Substitutions in a minibinder against a GntR family transcriptional regulator

The target was a GntR family transcriptional regulator from Carnobacteriaceae.

Target sequence: MPIVFNKRDPIYVQVIQDFKEKIAAGVLQPGQQVPSRRELASQYKINPNTVQRAYKEMEAEKLIFTDGNSPSRITEDQSILKAVRREWIDQAVTDFVESIRPIDIPLEEVMGMIQEKMTHSENQPLKEEHHD

Starting binder sequence: SLSGLIAEFEELLVLVEYLEAMVKENLSGEKREEFLAKVEFDRAFVEIDLESAEEAEEKGLTEEEREQAEKALENLAKEDADALAKLAGEIKAA

This is the structural model for those sequences.
């Protein structure tokens, strides 16, 4: 499934975040072989330098690894996998907080809104039965 | 060695230039443009890897850092060579 890149963030960062999202969601599994640099560049239509940067950084974070003569694979280290999930959640919360910071909304009000959305209380009977 | 890897990447760039010439001499129209784009794509990776090898040779690397760099670059040289061999076969089939 092709990724749609925004113009505000560096493309290599968005590639890394896409990998982390897929790892957290189980789409990319521990030990799974990742696409080669060429495959990724071709599929996503991104510059070779961008792919190189993204893969180099993922190796530095130990998110992917190589055993010398094999293509890189997703880490099997459960502590790293757990950290990826926490990082994803932490980044989502950070982005949310920064987006509403200018509004200066009381924390208790925000917490209530978050709680309501997470409980999925949308299954209200007959609310949608108002006819015009 | 890093010097030997640099020489390997330089040889791969000579191969890239040869493949480019083959495409220009033997293909035309849309197919020529398609294969020139493929040659340019592979050239970019070989150039990246050559630059990395040259940078590593110029740095004052520790023995451990040099061994890590050499292992990584050896893998990339194999990847680049395999890609160019595949491209050469595709050009001949075209």
């Amino acid at each position: 499934m092709p990724i749609v890149f925004n113009k505000r963030d560096p493309i290599y960062v968005q590639v890394i975040q896409d990998f982390k999202e897929k790892i957290a969601a189980g789409v990319l599994q521990p030990g799974q072989q990742v696409p080669s640099r060429r495959e990724l560049a071709s599929q996503y239509k991104i510059n070779p330098n961008t792919v190189q940067r993204a893969y180099k950084e993922m190796e530095a974070e130990k998110l992917i690894f190589t055993d010398g003569n094999s293509p890189s694979r997703i880490t099997e280290d459960q502590s790293i996998l757990k950290a990826v999930r926490r990082e994803w959640i932490d980044q989502a919360v950070t982005d949310f907080v920064e987006s509403i910071r200018p509004i200066d909304i009381p924390l208790e009000e925000v917490m209530g809104m978050i709680q309501e959305k997470m409980t999925h209380s949308e299954n209200q009977p007959l609310k949608e039965e108002h006819h015009d | 060695s890093l010097s030997g890897l640099i020489a390997e990447f330089e040889e791969l760039l000579v191969l890239v230039e040869y493949l480019e010439a083959m495409v220009k001499e033997n293909l035309s129209g849309e197919k020529r443009e398609e294969f020139l784009a493929k040659v340019e794509f592979d050239r970019a990776f070989v150039e990246i890897d050559l630059e990395s090898a040259e940078e590593a040779e110029e740095k004052g690397l520790t023995e451990e850092e040099r061994e890590q760099a050499e292992k990584a670059l050896e893998n990339l040289a194999k990847e680049d060579a395999d890609a160019l061999a595949k491209l050469a076969g595709e050009i001949k089939a075209a």

All structures and binding effects described here, however plausible, were computed rather than measured.

With E30A+S52M, the binder's predicted hold on the target tightened. Both positions lay in binder helix 2, where neither Glu30 nor Ala30 made steady contact with the target. Ser52 had made none either, and Met52 only grazed target Arg37 and Gln52. These contacts did not explain the gain, and neither substitution could be credited alone. The variant became the current lead.

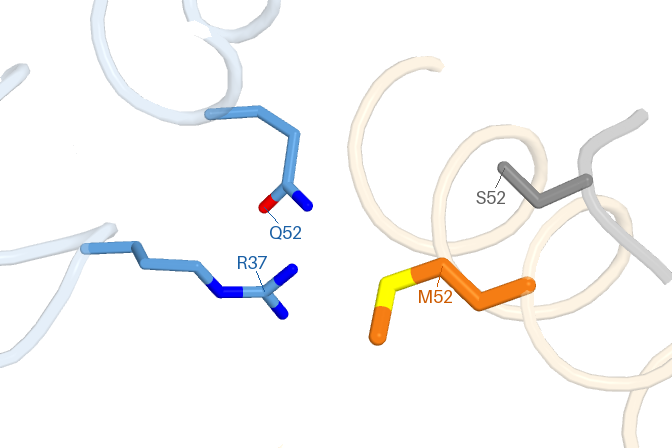
S52M with target Arg37 and Gln52, showing the old side chain in gray, the new one in orange and target residues in blue. Only one of the repeated predictions is pictured each time, with dashes for its possible hydrogen bonds; the discussion ignores those that don't recur across predictions.

When L76Y was made, the binder was predicted to bind better. Leu76, in binder helix 3, had rested against target Arg37. Tyr76 kept that contact, reached target Gln52 and hydrogen-bonded to target Glu59, suggesting that a ring tipped with a hydroxyl suited this polar surface. Elsewhere, binder Met52 settled against target Gln52, binder Glu64 formed a salt bridge with target Lys62, and binder Gln68 hydrogen-bonded to the backbone of target Glu59, although binder Lys71 left target Gly68. L76Y joined E30A+S52M in the current lead.

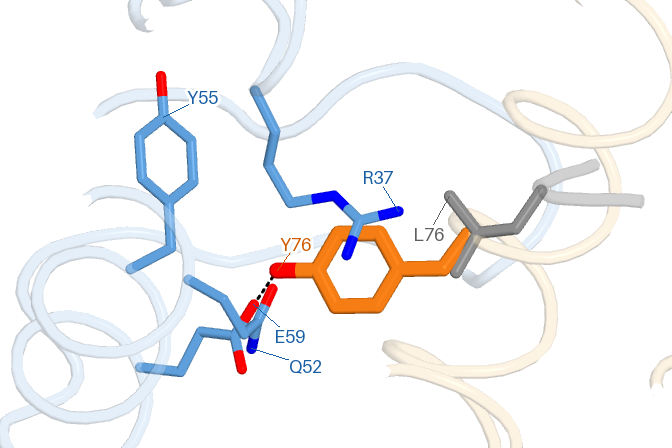
L76Y with target Arg37, Gln52, Tyr55 and Glu59.

As a result of M52Q+E55W, predicted affinity held about level. In binder helix 2, the new glutamine traded methionine's packing against target Gln52 for packing and a hydrogen bond with target Lys56. Binder Trp55, like Glu55 before it, only brushed that lysine, while binder Tyr76 gained packing against target Glu59. The gains and losses may have balanced, and the lead was retained.

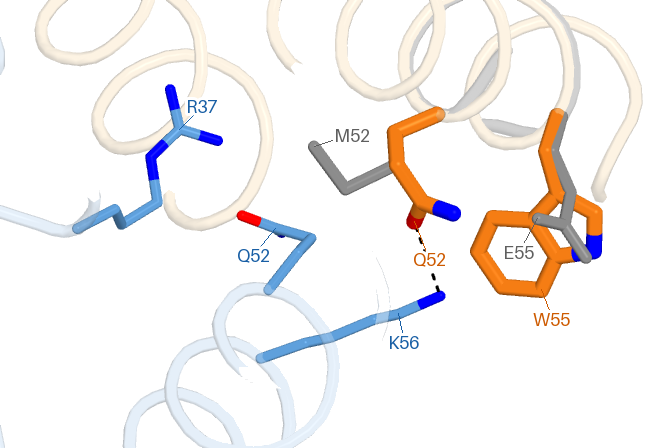
M52Q+E55W with target Arg37, Gln52 and Lys56.

With F45Q, the modelled hold loosened greatly. Phe45, in binder helix 2, had lain against target Arg37, Arg38 and Pro48, whereas the Gln45 variant could not be placed reliably on the target. A flexible amide was probably a poor replacement for a broad ring covering proline and the hydrocarbon stems of the arginines. The variant was dropped.

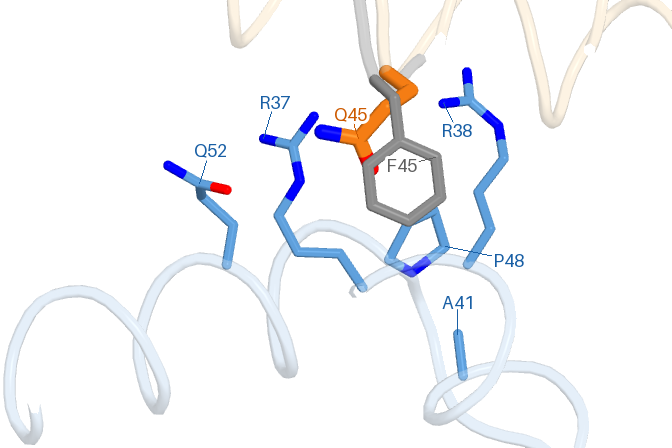
F45Q with target Arg37, Arg38, Ala41, Pro48 and Gln52.

When F45D was made, the binder was expected to bind far worse. Removing the ring from target Arg37, Arg38 and Pro48 again left no dependable binding arrangement. Although aspartate can pair with arginine, charge apparently could not replace nonpolar surface at this position, and the lead kept Phe45.

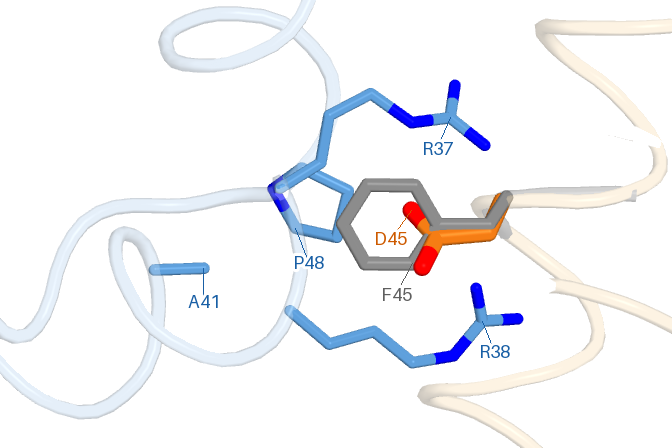
F45D laid onto the lead's pose, with target Arg37, Arg38, Ala41 and Pro48.

As a result of A72S+Y76L, computed affinity decreased. In binder helix 3, Ala72 had skimmed target Glu59 and Thr66, and Ser72 skimmed target Gly68 instead. Binder Leu76 retained target Arg37 but lost Gln52 and Glu59. The supporting contacts of binder Met52, Glu64 and Gln68 also disappeared, while binder Lys71 returned to target Gly68. Because this mirrored L76Y, losing the tyrosine was the likely cause. Neither substitution was kept.

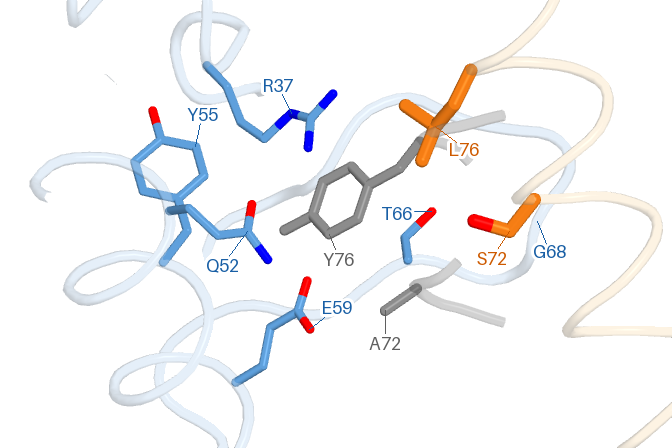
A72S+Y76L with target Arg37, Gln52, Glu59, Thr66 and Gly68.

With Y76K, the predicted grip weakened sharply. Binder Lys76 still lay against target Arg37, but it placed a positive charge beside that arginine and lacked tyrosine's contacts with target Gln52 and Glu59. Binder Met52, Glu64 and Gln68 again lost their contacts. Repulsion plausibly explained why lysine fared worse than leucine, and the lead kept Tyr76.

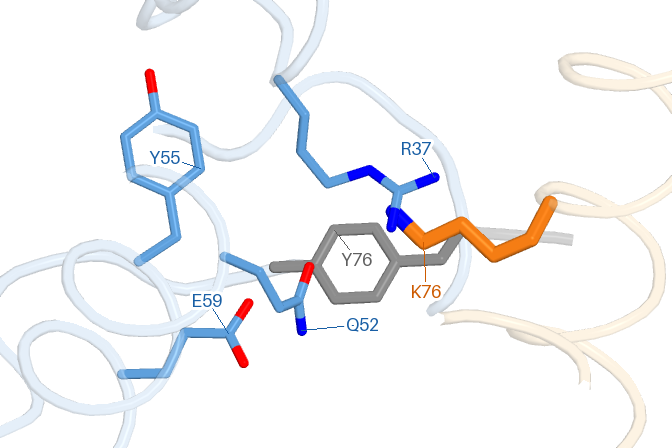
Y76K with target Arg37, Gln52, Tyr55 and Glu59.

When E79K was made, the binder was predicted to bind worse. Glu79, in binder helix 3, had formed a salt bridge with target Arg37, whereas Lys79 only grazed target Arg38. Packing shifted elsewhere, and binder Glu64 lost its bridge to target Lys62. The target's arginines appeared to prefer an acidic neighbor, and the variant was set aside.

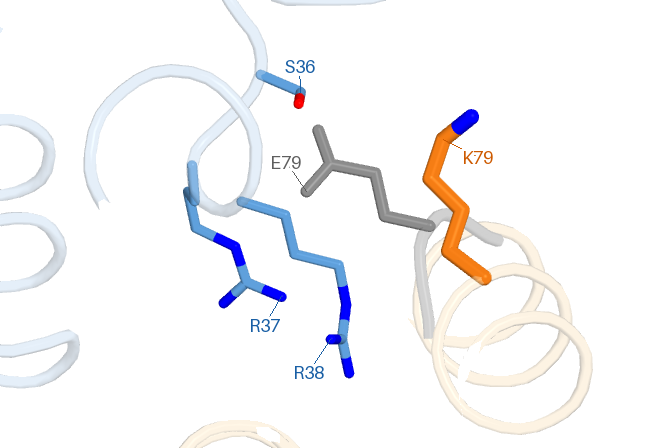
E79K with target Ser36, Arg37 and Arg38.

Following E74Q+D80S, computed affinity stayed about the same. In binder helix 3, Gln74 rested against target Gly68 as Glu74 had. Binder Ser80 replaced aspartate's salt bridges to target Arg37 and Arg38 with a hydrogen bond to Arg38. That bond may have sufficed because other binder acids still flanked the arginines. The lead was unchanged.

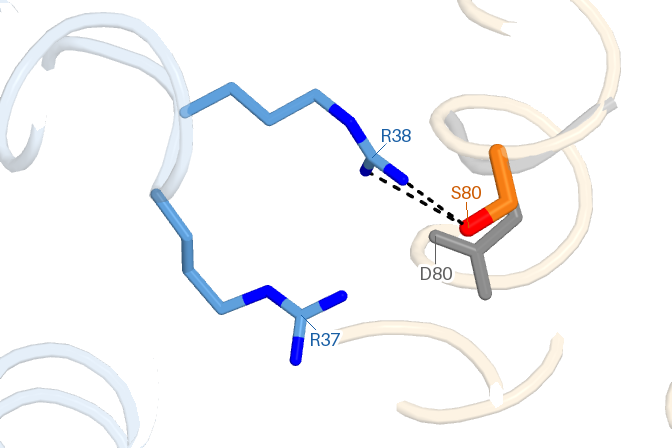
D80S with target Arg37 and Arg38.

With D42L, the modelled hold became far looser. Asp42, in binder helix 2, had formed a salt bridge with target Arg38. Leu42 found no stable partner, and the binder adopted a different pose. This suggested that the charge pair helped orient the helix in a way a nonpolar side chain could not, and the lead kept Asp42.

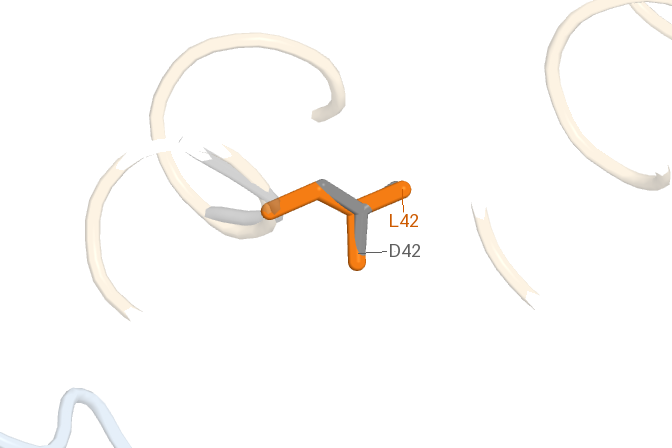
D42L with the two binders superimposed and no target residue near enough to draw.

When K78A was made, the binder was expected to bind about equally well. Lys78, in binder helix 3, had made only glancing contact with target Asn69, so alanine probably gave up little in losing it. Binder Gln68 gained a hydrogen bond to target Lys62 without evident benefit, and the substitution was not adopted.

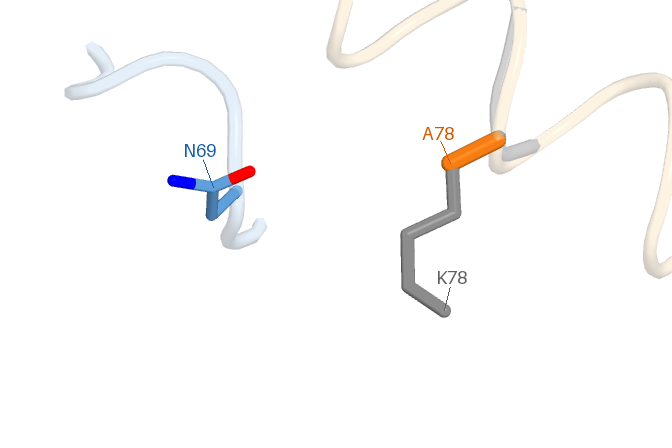
K78A with target Asn69.

As a result of K78M+E79I, predicted affinity fell steeply. The pair removed binder Lys78 from beside target Asn69 and binder Glu79 from its salt bridge with target Arg37, and no reliable complex emerged. The earlier single substitutions pointed toward position 79, but neither new residue was tested alone, and the contacts did not explain why the loss exceeded that from E79K. The variant was discarded.

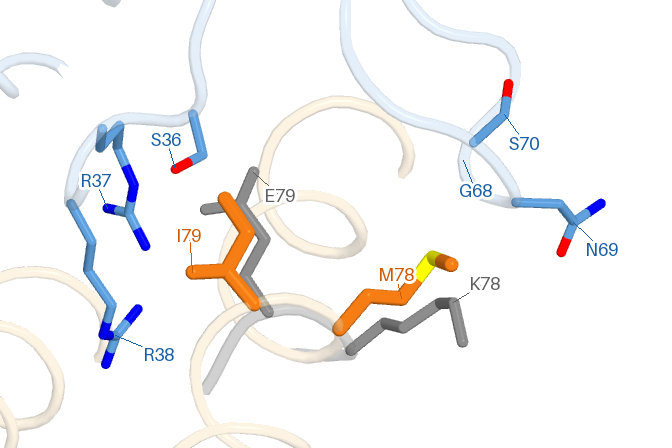
K78M+E79I laid onto the lead's pose, with target Arg37, Arg38, Gly68 and Asn69.

With E64Y, the computed hold was essentially unchanged. Tyr64, in binder helix 3, only brushed target Lys62, where glutamate had formed a salt bridge. Binder Gln68 lost its hydrogen bond to the backbone of target Glu59, and binder Asn75 lost its packing against target Thr66. These contacts therefore seemed dispensable, and the lead stood.

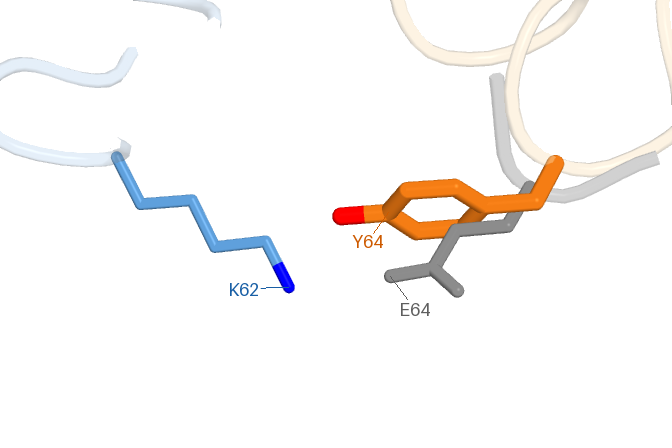
E64Y with target Lys62.

When E74K+N75D was made, the binder was predicted to bind worse. Both residues, in binder helix 3, faced a target loop. Lys74 lost glutamate's contact with target Gly68. Binder Asn75 had nestled against target Thr66 and Gly68, with a backbone hydrogen bond to the latter, whereas Asp75 only skimmed the loop. Binder Tyr76 and Gln68 lost their hydrogen bonds to target Glu59, and binder Glu64 its salt bridge, although binder Glu79 gained one with target Arg38. The helix may have sat less snugly, but the two effects could not be separated. Neither substitution was kept.

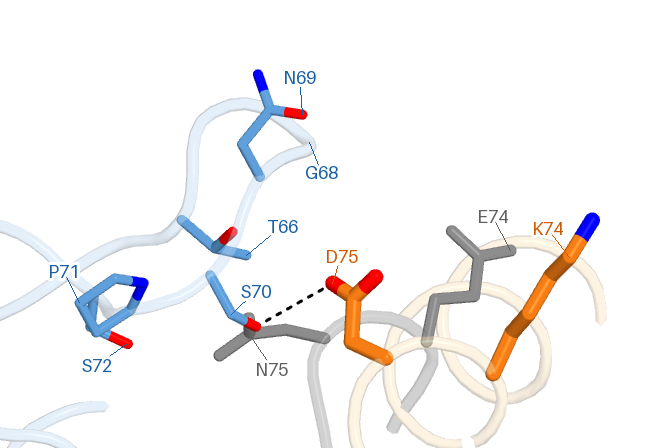
E74K+N75D with target Thr66, Gly68, Asn69 and Ser70.

As a result of L15F+Y76L, modelled affinity declined. Position 15, in binder helix 1, had no lasting target contact with either side chain. Binder Leu76 merely grazed target Arg37, and the contacts with target Gln52, Glu59 and Lys62 that had arrived with tyrosine were lost. This agreed with the earlier variants at position 76, and the lead was retained.

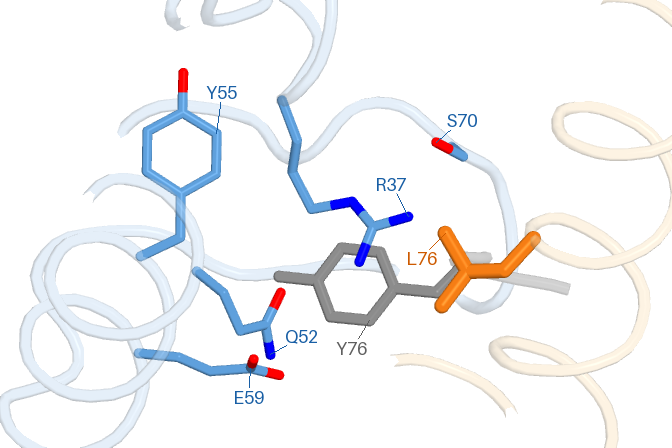
Y76L with target Arg37, Gln52, Tyr55, Glu59 and Ser70.

With F45Y+E74K, the predicted hold loosened greatly. The binder took a different pose, in which Tyr45 lay against target Arg38, Ala41 and Pro48 and hydrogen-bonded to the backbones of Ala41 and Ile46, but lacked phenylalanine's contact with Arg37. Binder Lys74 again lost target Gly68. The added hydroxyl may have favored a poorer arrangement, but E74K had also appeared in an unfavorable pair, so responsibility remained unresolved. The variant was dropped.

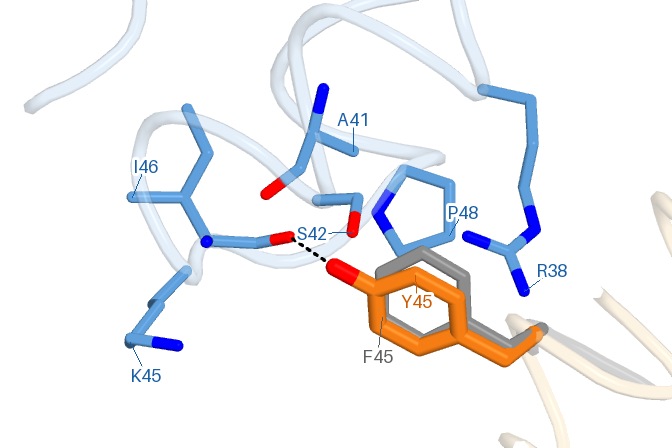
F45Y with the two binders superimposed, showing target Arg38, Ala41, Ile46 and Pro48.

When E55K+K71F was made, the binder was expected to bind about as well as the current lead. Lys55, in binder helix 2, lost a marginal contact with target Lys56. In helix 3, Phe71 spread across target Thr66, Asp67 and Gly68, where Lys71 had met only Asp67. Binder Gln68 and Lys78 gained hydrogen bonds to target Lys62 and the Gly68 backbone, respectively, but binder Asn75 lost its contacts with that glycine. The exchange appeared roughly even, and neither substitution was adopted.

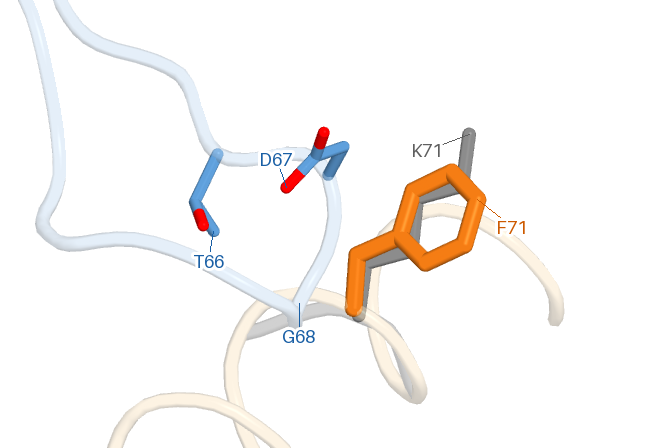
K71F with target Thr66, Asp67 and Gly68.

The best design overall carried E30A+S52M+L76Y. It was predicted to bind far better than the starting binder, and its interface was modelled with confidence.

Final binder sequence: SLSGLIAEFEELLVLVEYLEAMVKENLSGAKREEFLAKVEFDRAFVEIDLEMAEEAEEKGLTEEEREQAEKALENYAKEDADALAKLAGEIKAA

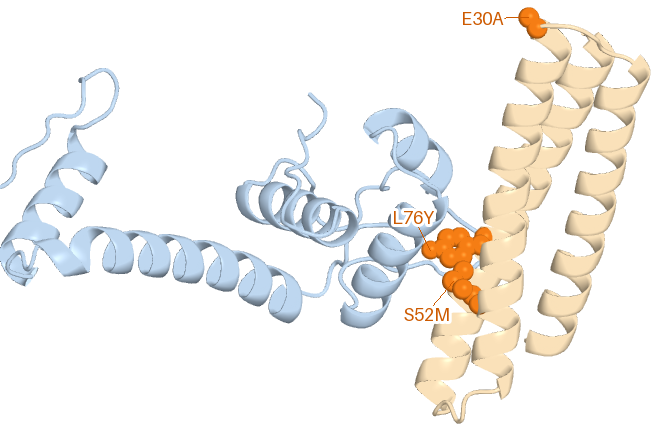
The final complex, with the target in pale blue, the binder in pale orange and side chains differing from the start as orange spheres.

The predictions favored a binder that met target Arg37 and Arg38 with aromatic rings and acids. On the binder, this meant phenylalanine at 45 against those arginines and target Pro48, aspartate at 42 paired with target Arg38, glutamate at 79 paired with target Arg37, and tyrosine at 76 spanning target Arg37, Gln52 and Glu59. Binder Phe41, Ala44, Ile48, Asp49 and Ala83 also lined the interface but were not varied. Binder positions 52, 55, 64, 71, 78 and 80 tolerated some changes, several tested only in pairs. The predictions argued against glutamine or aspartate at 45, leucine at 42 or 76, and positive charge at 76 or 79. Less certainly, because the substitutions came in pairs, they also disfavored tyrosine at 45, isoleucine at 79, and lysine at 74 or aspartate at 75 beside the target loop.